Nanobody edits against Arachis thioredoxin

Target, thioredoxin from Arachis: MCGTAITEINETQFNDTVLKANRSVLVEFVANWCGPCRLISPTMESLTQEYEDRLTVTKVDHDANPRLIEEYKVYELPTLIHFKNGQEVPESRRESAITKVKLKDYVDALLESISIS

Starting nanobody, numbered sequentially along the chain: QVQLVESGGGLVQPGGSLRLSCAASGFTVKHAALAWFRQAPGKEREGVSWLSARLGITTYVDSVKDRFTISRHNANNTVYLQMNMLKPEDTAIYYCAAKNLGERLLGKPPKLYWGQGTQVTVSS

Folding the sequences together gives this model.
């Protein structure tokens, strides 16, 4: 199976890649030592490919990006946050041991919300 | 100075139990993401259990699920790994690891801390 890798970004890229983006961005905060993060990774890659035309997915390393962690108060791993129009979408945050089923439901609901123009 | 010190390892027969302890000093486990890793001879270090920082959610690799239980005891500032129904495949050096994902620890950088390890040997 061939898939598109989710692009990792850092503090210097966040504003241009996420906040100034012309489309919805889903940001995944992860760390290499985080087992729950590894468990959802294949599902995140699959969903990224499926919805490539409507949603940008990025990941941020929790260990390497302390300013983002403090700014967005990322106190669990993994954490998913949806950004649209330069802002965190209210109640979009999903934290900790996200099951694969709940992850798919979350992204499907997110995509329904961004289909309105 | 942050220290994590593992203890409770040893030699045990297959089917036996051990409880590993990881005593923390200079670092508070209450709000930390906590994990146990192990490294068998000739293999890469692998994570086996995780305890979330705020939500109390535990995660295990399939090979130890239902046999191992990670926990924290805030009063003692200690992390535990209860290991039941031990198998020869569980033989390894076990390390605890911790990182404060939330509240700042007074005077400590937010990084992943490691213990020095404790040997577990499961053999007839």
């Amino acid at each position: 199976m061939c898939g598109t890798a989710i692009t990792e970004i850092n503090e210097t890229q966040f504003n241009d890649t996420v906040l100034k983006a012309n489309r919805s961005v889903l940001v995944e905060f992860v760390a290499n030592w985080c087992g729950p993060c590894r468990l959802i990774s294949p599902t995140m890659e699959s969903l990224t490919q499926e919805y490539e035309d409507r949603l940008t997915v990025t990941k941020v390393d929790h260990d390497a990006n302390p300013r983002l962690i403090e700014e967005y108060k990322v106190y669990e791993l993994p954490t998913l946050i949806h950004f649209k129009n330069g802002q965190e979408v209210p109640e979009s945050r999903r934290e900790s041991a996200i099951t694969k089923v709940k992850l798919k439901d979350y992204v499907d609901a997110l995509l329904e919300s961004i289909s309105i123009s | 100075q942050v220290q994590l010190v593992e203890s409770g390892g040893g030699l045990v027969q297959p089917g036996g139990s051990l409880r590993l302890s990881c005593a923390a000093s200079g670092f508070t486990v209450k709000h930390a993401a906590l994990a146990w890793f192990r490294q068998a001879p000739g293999k890469e270090r692998e994570g086996v259990s995780w305890l979330s920082a705020r939500l109390g959610i535990t995660t295990y690799v399939d090979s130890v699920k239902d046999r191992f239980t990670i926990s924290r005891h805030n009063a003692n500032n200690t992390v535990y790994l209860q290991m039941n129904m031990l198998k020869p495949e569980d033989t390894a050096i076990y390390y605890c690891a911790a990182k404060n994902l939330g509240e700042r620890l007074l005077g400590k950088p937010p990084k992943l801390y490691w213990g020095q390890g404790t040997q577990v040997t499961v053999s007839s």

All structures and effects on binding here are computed estimates, and none is measured.

Candidate 1. Editing the binder's Gly102 to Lys and Leu112 to Ile leaves a far weaker predicted binder than the template, initially the starting nanobody. In the template's CDR3, Gly102 grazes target Tyr75 and Leu112 rests against target Trp33. The candidate has no reliable pose. Lost backbone freedom at 102 or a poorer fit against the indole ring could be responsible.

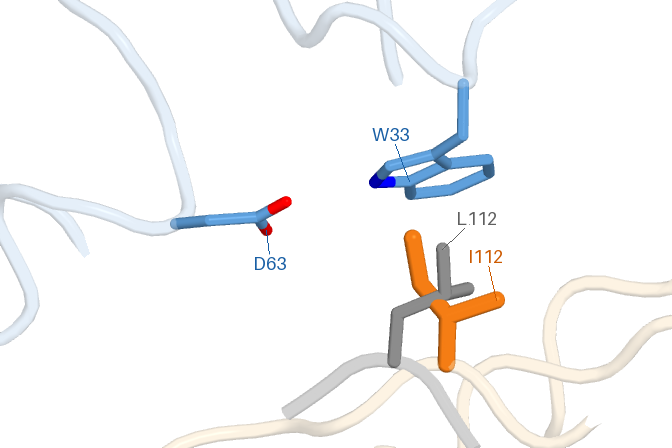
Leu112 to Ile near target Trp33 and Asp63, with the old side chain gray, the new one orange and target residues blue. In every panel, a dashed line is a polar contact in that particular model; a bond that most other predictions lack is treated as absent in the text.

Candidate 2. The predicted effect of Ala53 to Met and Arg54 to Ser is sharply reduced target engagement. Both original CDR2 residues hydrogen-bond through the backbone to target Glu76, while Arg54 also lies against target Tyr75 and Glu76 and forms a salt bridge with Glu95. Serine cannot supply that charge, and methionine may crowd the loop. No dependable pose emerges.

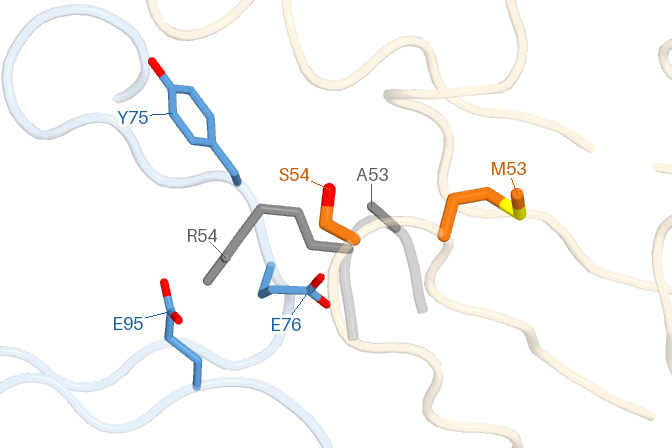
Arg54 to Ser and Ala53 to Met, laid onto the template's pose near target Tyr75, Glu76 and Glu95.

Candidate 3. Trp50 to Pro with Ser52 to Met appears, in the prediction, to impair binding severely. In CDR2, Trp50 covers target Cys34, Gly35 and Pro36 and hydrogen-bonds to the backbone of target Trp33, while Ser52 only brushes target Glu76 and Ser96. The candidate cannot be placed with confidence, plausibly because proline lacks both the broad ring and its hydrogen-bond donor.

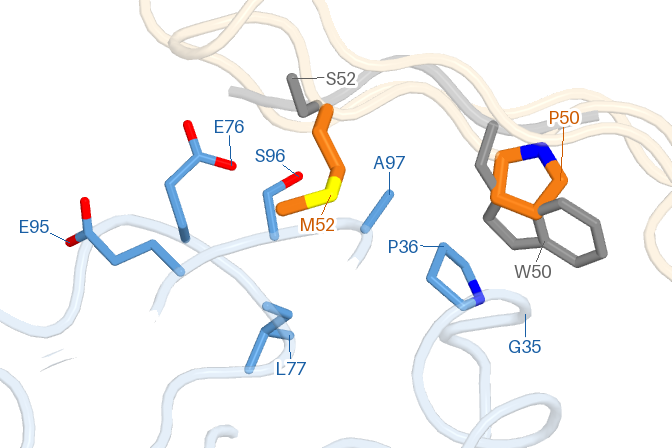
Trp50 to Pro and Ser52 to Met, laid onto the template's pose near target Gly35, Pro36, Glu76 and Ser96.

Candidate 4. For predicted binding, Trp50 to Gly with Ser52 to Tyr is very harmful. The pose is again uncertain. Glycine leaves nothing to cover target Cys34 through Pro36, and a ring at binder position 52 evidently does not compensate.

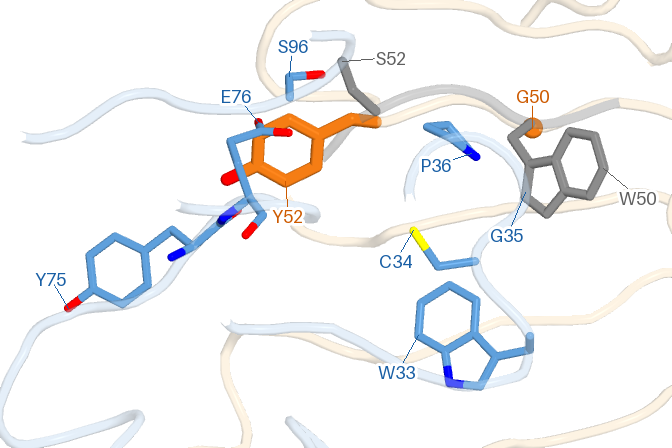
Trp50 to Gly and Ser52 to Tyr, laid onto the template's pose near target Trp33 through Pro36, Glu76 and Ser96.

Candidate 5. Ser52 to Asn, Ala53 to Tyr and Lys99 to Tyr leave a much weaker predicted binder. The template's Lys99, in CDR3, leans on target Trp33, hydrogen-bonds to His62 and pairs with the charge of Asp63. Tyrosine forfeits that charge, while the other edits add bulk beside target Glu76. With no trustworthy pose, these possible causes cannot be separated.

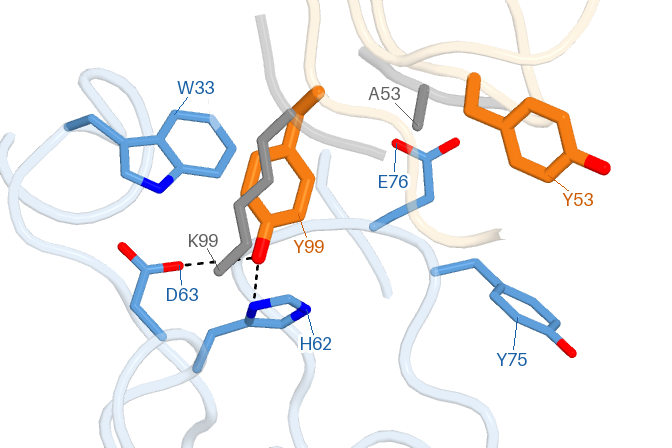
Lys99 to Tyr and Ala53 to Tyr with target Trp33, His62, Asp63, Tyr75 and Glu76.

Candidate 6. With Ala53 to Arg and Arg54 to Leu, predicted engagement falls far below the template's. No credible pose remains. Leucine cannot form the salt bridge to target Glu95, and an arginine one position earlier seems no substitute, perhaps because it points elsewhere or is too large.

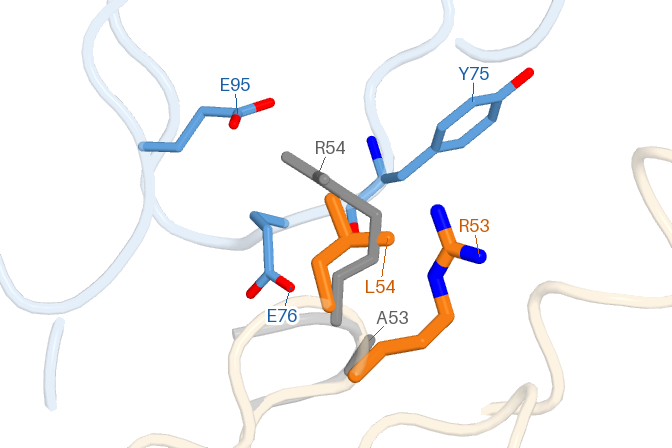
Arg54 to Leu and Ala53 to Arg, laid onto the template's pose near target Tyr75, Glu76 and Glu95.

Candidate 7. Ser52 to Asp with Ile57 to Leu appears to impair modelled binding greatly. Both original CDR2 residues make only glancing contact, Ser52 with target Glu76 and Ser96, and Ile57 with target Ser96 and Ala97. Even so, the pose becomes unreliable. Repulsion between the new aspartate and target Glu76 is one possibility.

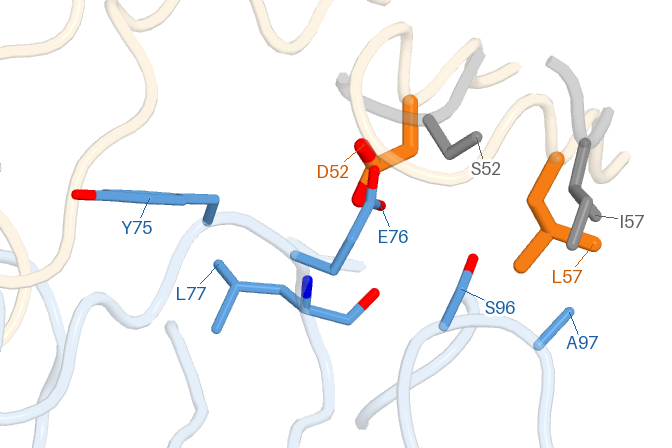
Ile57 to Leu and Ser52 to Asp, laid onto the template's pose near target Glu76, Ser96 and Ala97.

Candidate 8. For computed binding, Trp50 to Ile with Arg54 to His is strongly detrimental. Isoleucine is hydrophobic but cannot hydrogen-bond to the backbone of target Trp33, and histidine is shorter than arginine and mostly neutral, a poor partner for target Glu95. Either loss could explain why no pose is secure.

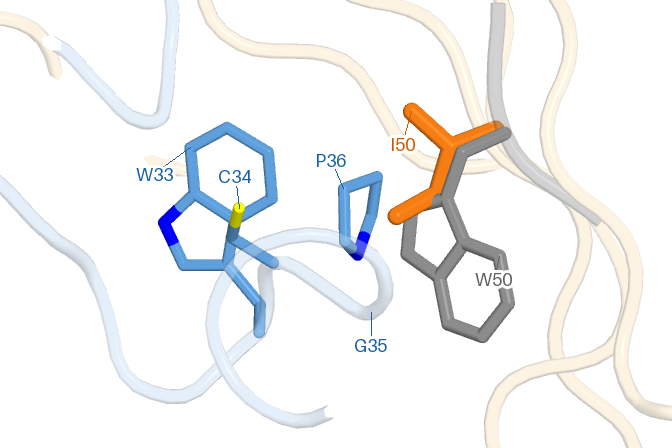
Trp50 to Ile, laid onto the template's pose near target Trp33, Cys34, Gly35 and Pro36.

Candidate 9. Ala33 to Phe, Ser52 to Thr and Leu101 to Phe leave a stronger predicted binder. In CDR1, Ala33 reaches only target Trp33, whereas Phe33 also meets target Pro36 and Leu77, probably filling spare hydrophobic space. Thr52 turns a glancing contact with target Glu76 into close packing and a hydrogen bond. In CDR3, Phe101 keeps the leucine's contacts with target His62, Tyr75 and Glu76 but loses Leu77. Binder Leu55 gives up its backbone hydrogen bond and packing with target Glu76. No edit can be credited alone, and all three enter the template.

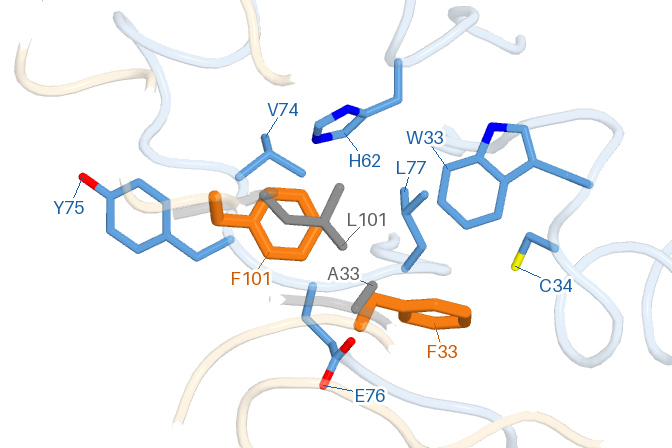
Leu101 to Phe and Ala33 to Phe with target Trp33, His62, Tyr75, Glu76 and Leu77.

Candidate 10. The effect of Lys99 to Gly and Pro110 to Tyr is a steep drop in predicted engagement against the new template. Glycine removes the side chain that meets target Trp33 and pairs with Asp63. Tyrosine replaces a compact, rigid CDR3 residue lying against target His62 and may alter the loop's shape. The candidate has no convincing pose.

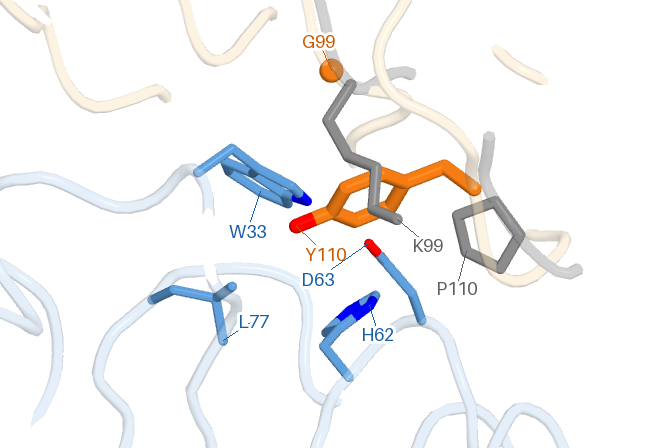
Pro110 to Tyr and Lys99 to Gly with target Trp33, His62, Asp63 and Leu77.

Candidate 11. Ala53 to Ser, Ile57 to Leu and Arg104 to Tyr appear to impair predicted binding. Ser53 retains the backbone hydrogen bond to target Glu76, and Leu57 adds target Ala97 to the existing Ser96 contact. In CDR3, Arg104 rests against target Tyr75, and Tyr104 extends this to the helix residues Ile69 and Glu70. The broader contacts do not explain the decline, and the template stays.

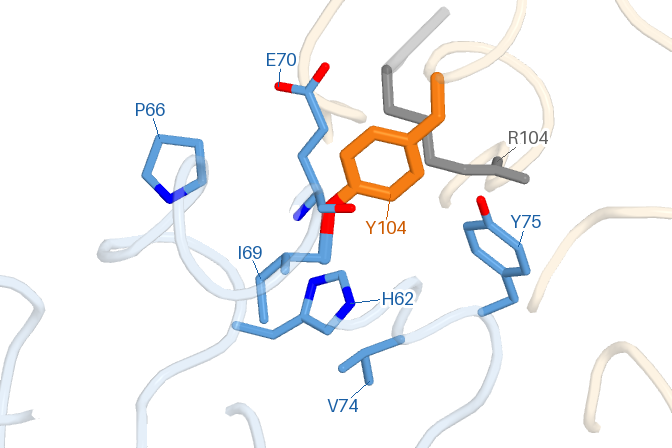
Arg104 to Tyr with target Ile69, Glu70 and Tyr75.

Candidate 12. For predicted binding, Thr58 to Pro with Lys111 to Glu is beneficial. Neither position, in CDR2 and CDR3 respectively, touches the target consistently before or after. Elsewhere, binder Phe33 trades target Leu77 for Cys34. The gain may be indirect, through loop stiffness or charge, but the contacts leave it unexplained. Both edits join the template.

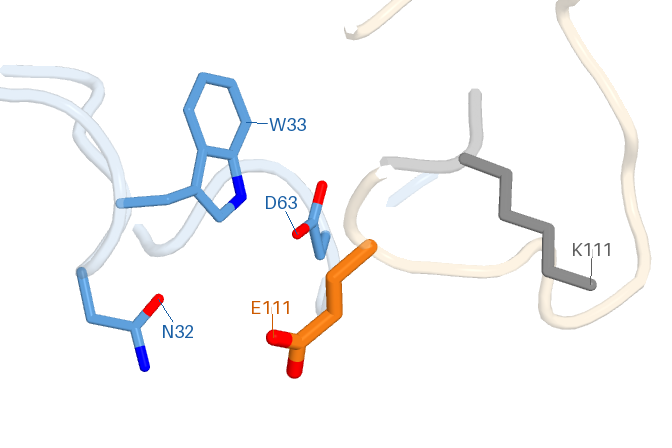
Lys111 to Glu near target Asn32, Trp33 and Asp63, with the old binder laid onto the new pose.

Candidate 13. Ile57 to Leu and Arg104 to Trp leave a weaker predicted binder. Leu57 meets target Ala97 just as isoleucine does. Trp104 lies against target Ile69, Glu70 and Tyr75, where the template's arginine only skims the last two. As in candidate 11, added aromatic contact brings no net gain. Losing a positive charge near target Glu70 may matter, but both candidates also carry Leu57.

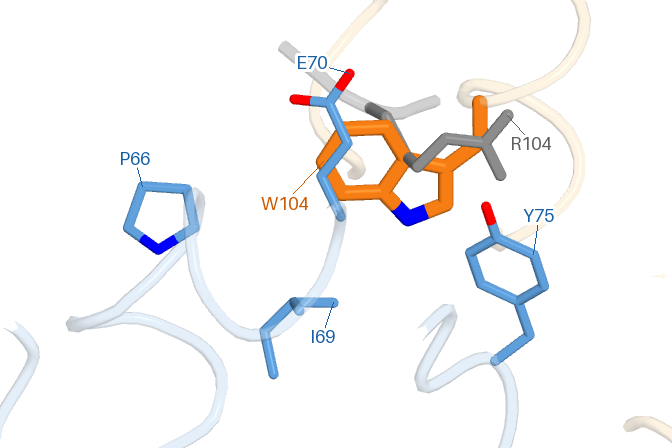
Arg104 to Trp with target Pro66, Ile69, Glu70 and Tyr75.

Candidate 14. With Ile57 to Thr and Lys99 to Arg, predicted engagement improves over the template. Thr57 keeps the contact with target Ala97, and its hydroxyl allows a new hydrogen bond to Ser96. Arg99 preserves the packing against target Trp33 and the salt bridge to Asp63, and restores the His62 hydrogen bond that this template's lysine lacks. Binder Phe33 regains target Leu77, binder Leu105 settles against target Pro66 and Ile69, and binder Arg54 loses its packing against target Glu76. Better polar pairing plausibly contributes, and both edits are carried forward.

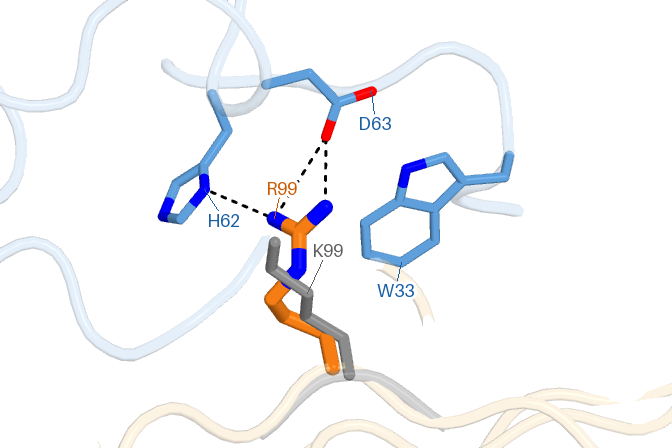
Lys99 to Arg with target Trp33, His62 and Asp63.

Candidate 15. Thr52 to Ser with Pro110 to Ser appears to impair modelled binding severely. Ser52 still touches target Ser96, but its hydrogen bond moves from there to Glu76. Ser110 only grazes target Trp33 and Asp63, whereas proline sits against His62 and Asp63. Binder Leu55 gains contacts with target Glu76 and Glu95, and binder Phe101 with target Trp33. However, binder Phe33 loses target Leu77, framework Phe37 loses target Trp33, and Trp50 loses its hydrogen bond to the target backbone. These small edits seem to shift the whole interface, and neither is kept.

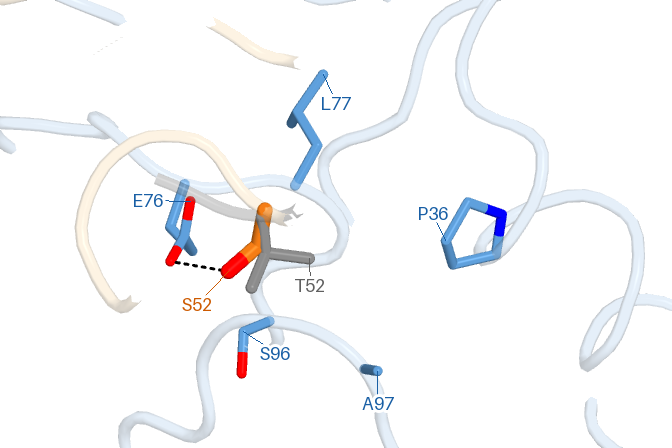
Thr52 to Ser with target Pro36, Glu76, Leu77, Ser96 and Ala97.

Candidate 14 is the best overall, with a confidently modelled interface and far better predicted binding than the start. It carries Ala33 to Phe, Ser52 to Thr, Ile57 to Thr, Thr58 to Pro, Lys99 to Arg, Leu101 to Phe and Lys111 to Glu.

Final nanobody: QVQLVESGGGLVQPGGSLRLSCAASGFTVKHAFLAWFRQAPGKEREGVSWLTARLGTPTYVDSVKDRFTISRHNANNTVYLQMNMLKPEDTAIYYCAARNFGERLLGKPPELYWGQGTQVTVSS

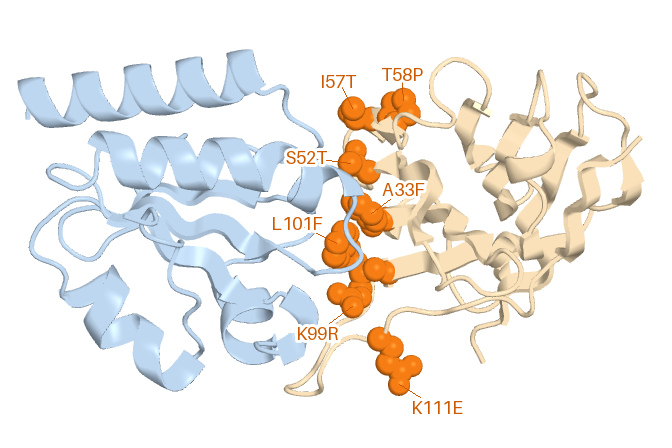
The final complex, with the target pale blue, the binder pale orange and side chains that differ from the start as orange spheres.

The predictions favor a binder that surrounds target Trp33 through Pro36 with aromatic and hydrophobic side chains, here Phe33, Phe37, Trp50 and Leu112, with Phe101 against target His62, Tyr75 and Leu77. They favor long, positive side chains at binder positions 54 and 99, facing target Glu95 and Asp63. They also favor threonines at binder positions 52 and 57 for hydrogen bonding to target Ser96, a small residue at 53 beside Glu76, and proline at 110 against His62 and Asp63. Binder residues 105 to 107 complete the interface with backbone hydrogen bonds to target Glu70, and Pro58 and Glu111 may help indirectly.

The predictions disfavor replacing the binder's Trp50 or Pro110, removing the charge at 54 or 99, placing bulk at 52 or 53 or an acid at 52, and combining Leu57 with an aromatic residue at 104. Because every candidate combines edits, each single-position preference remains an inference.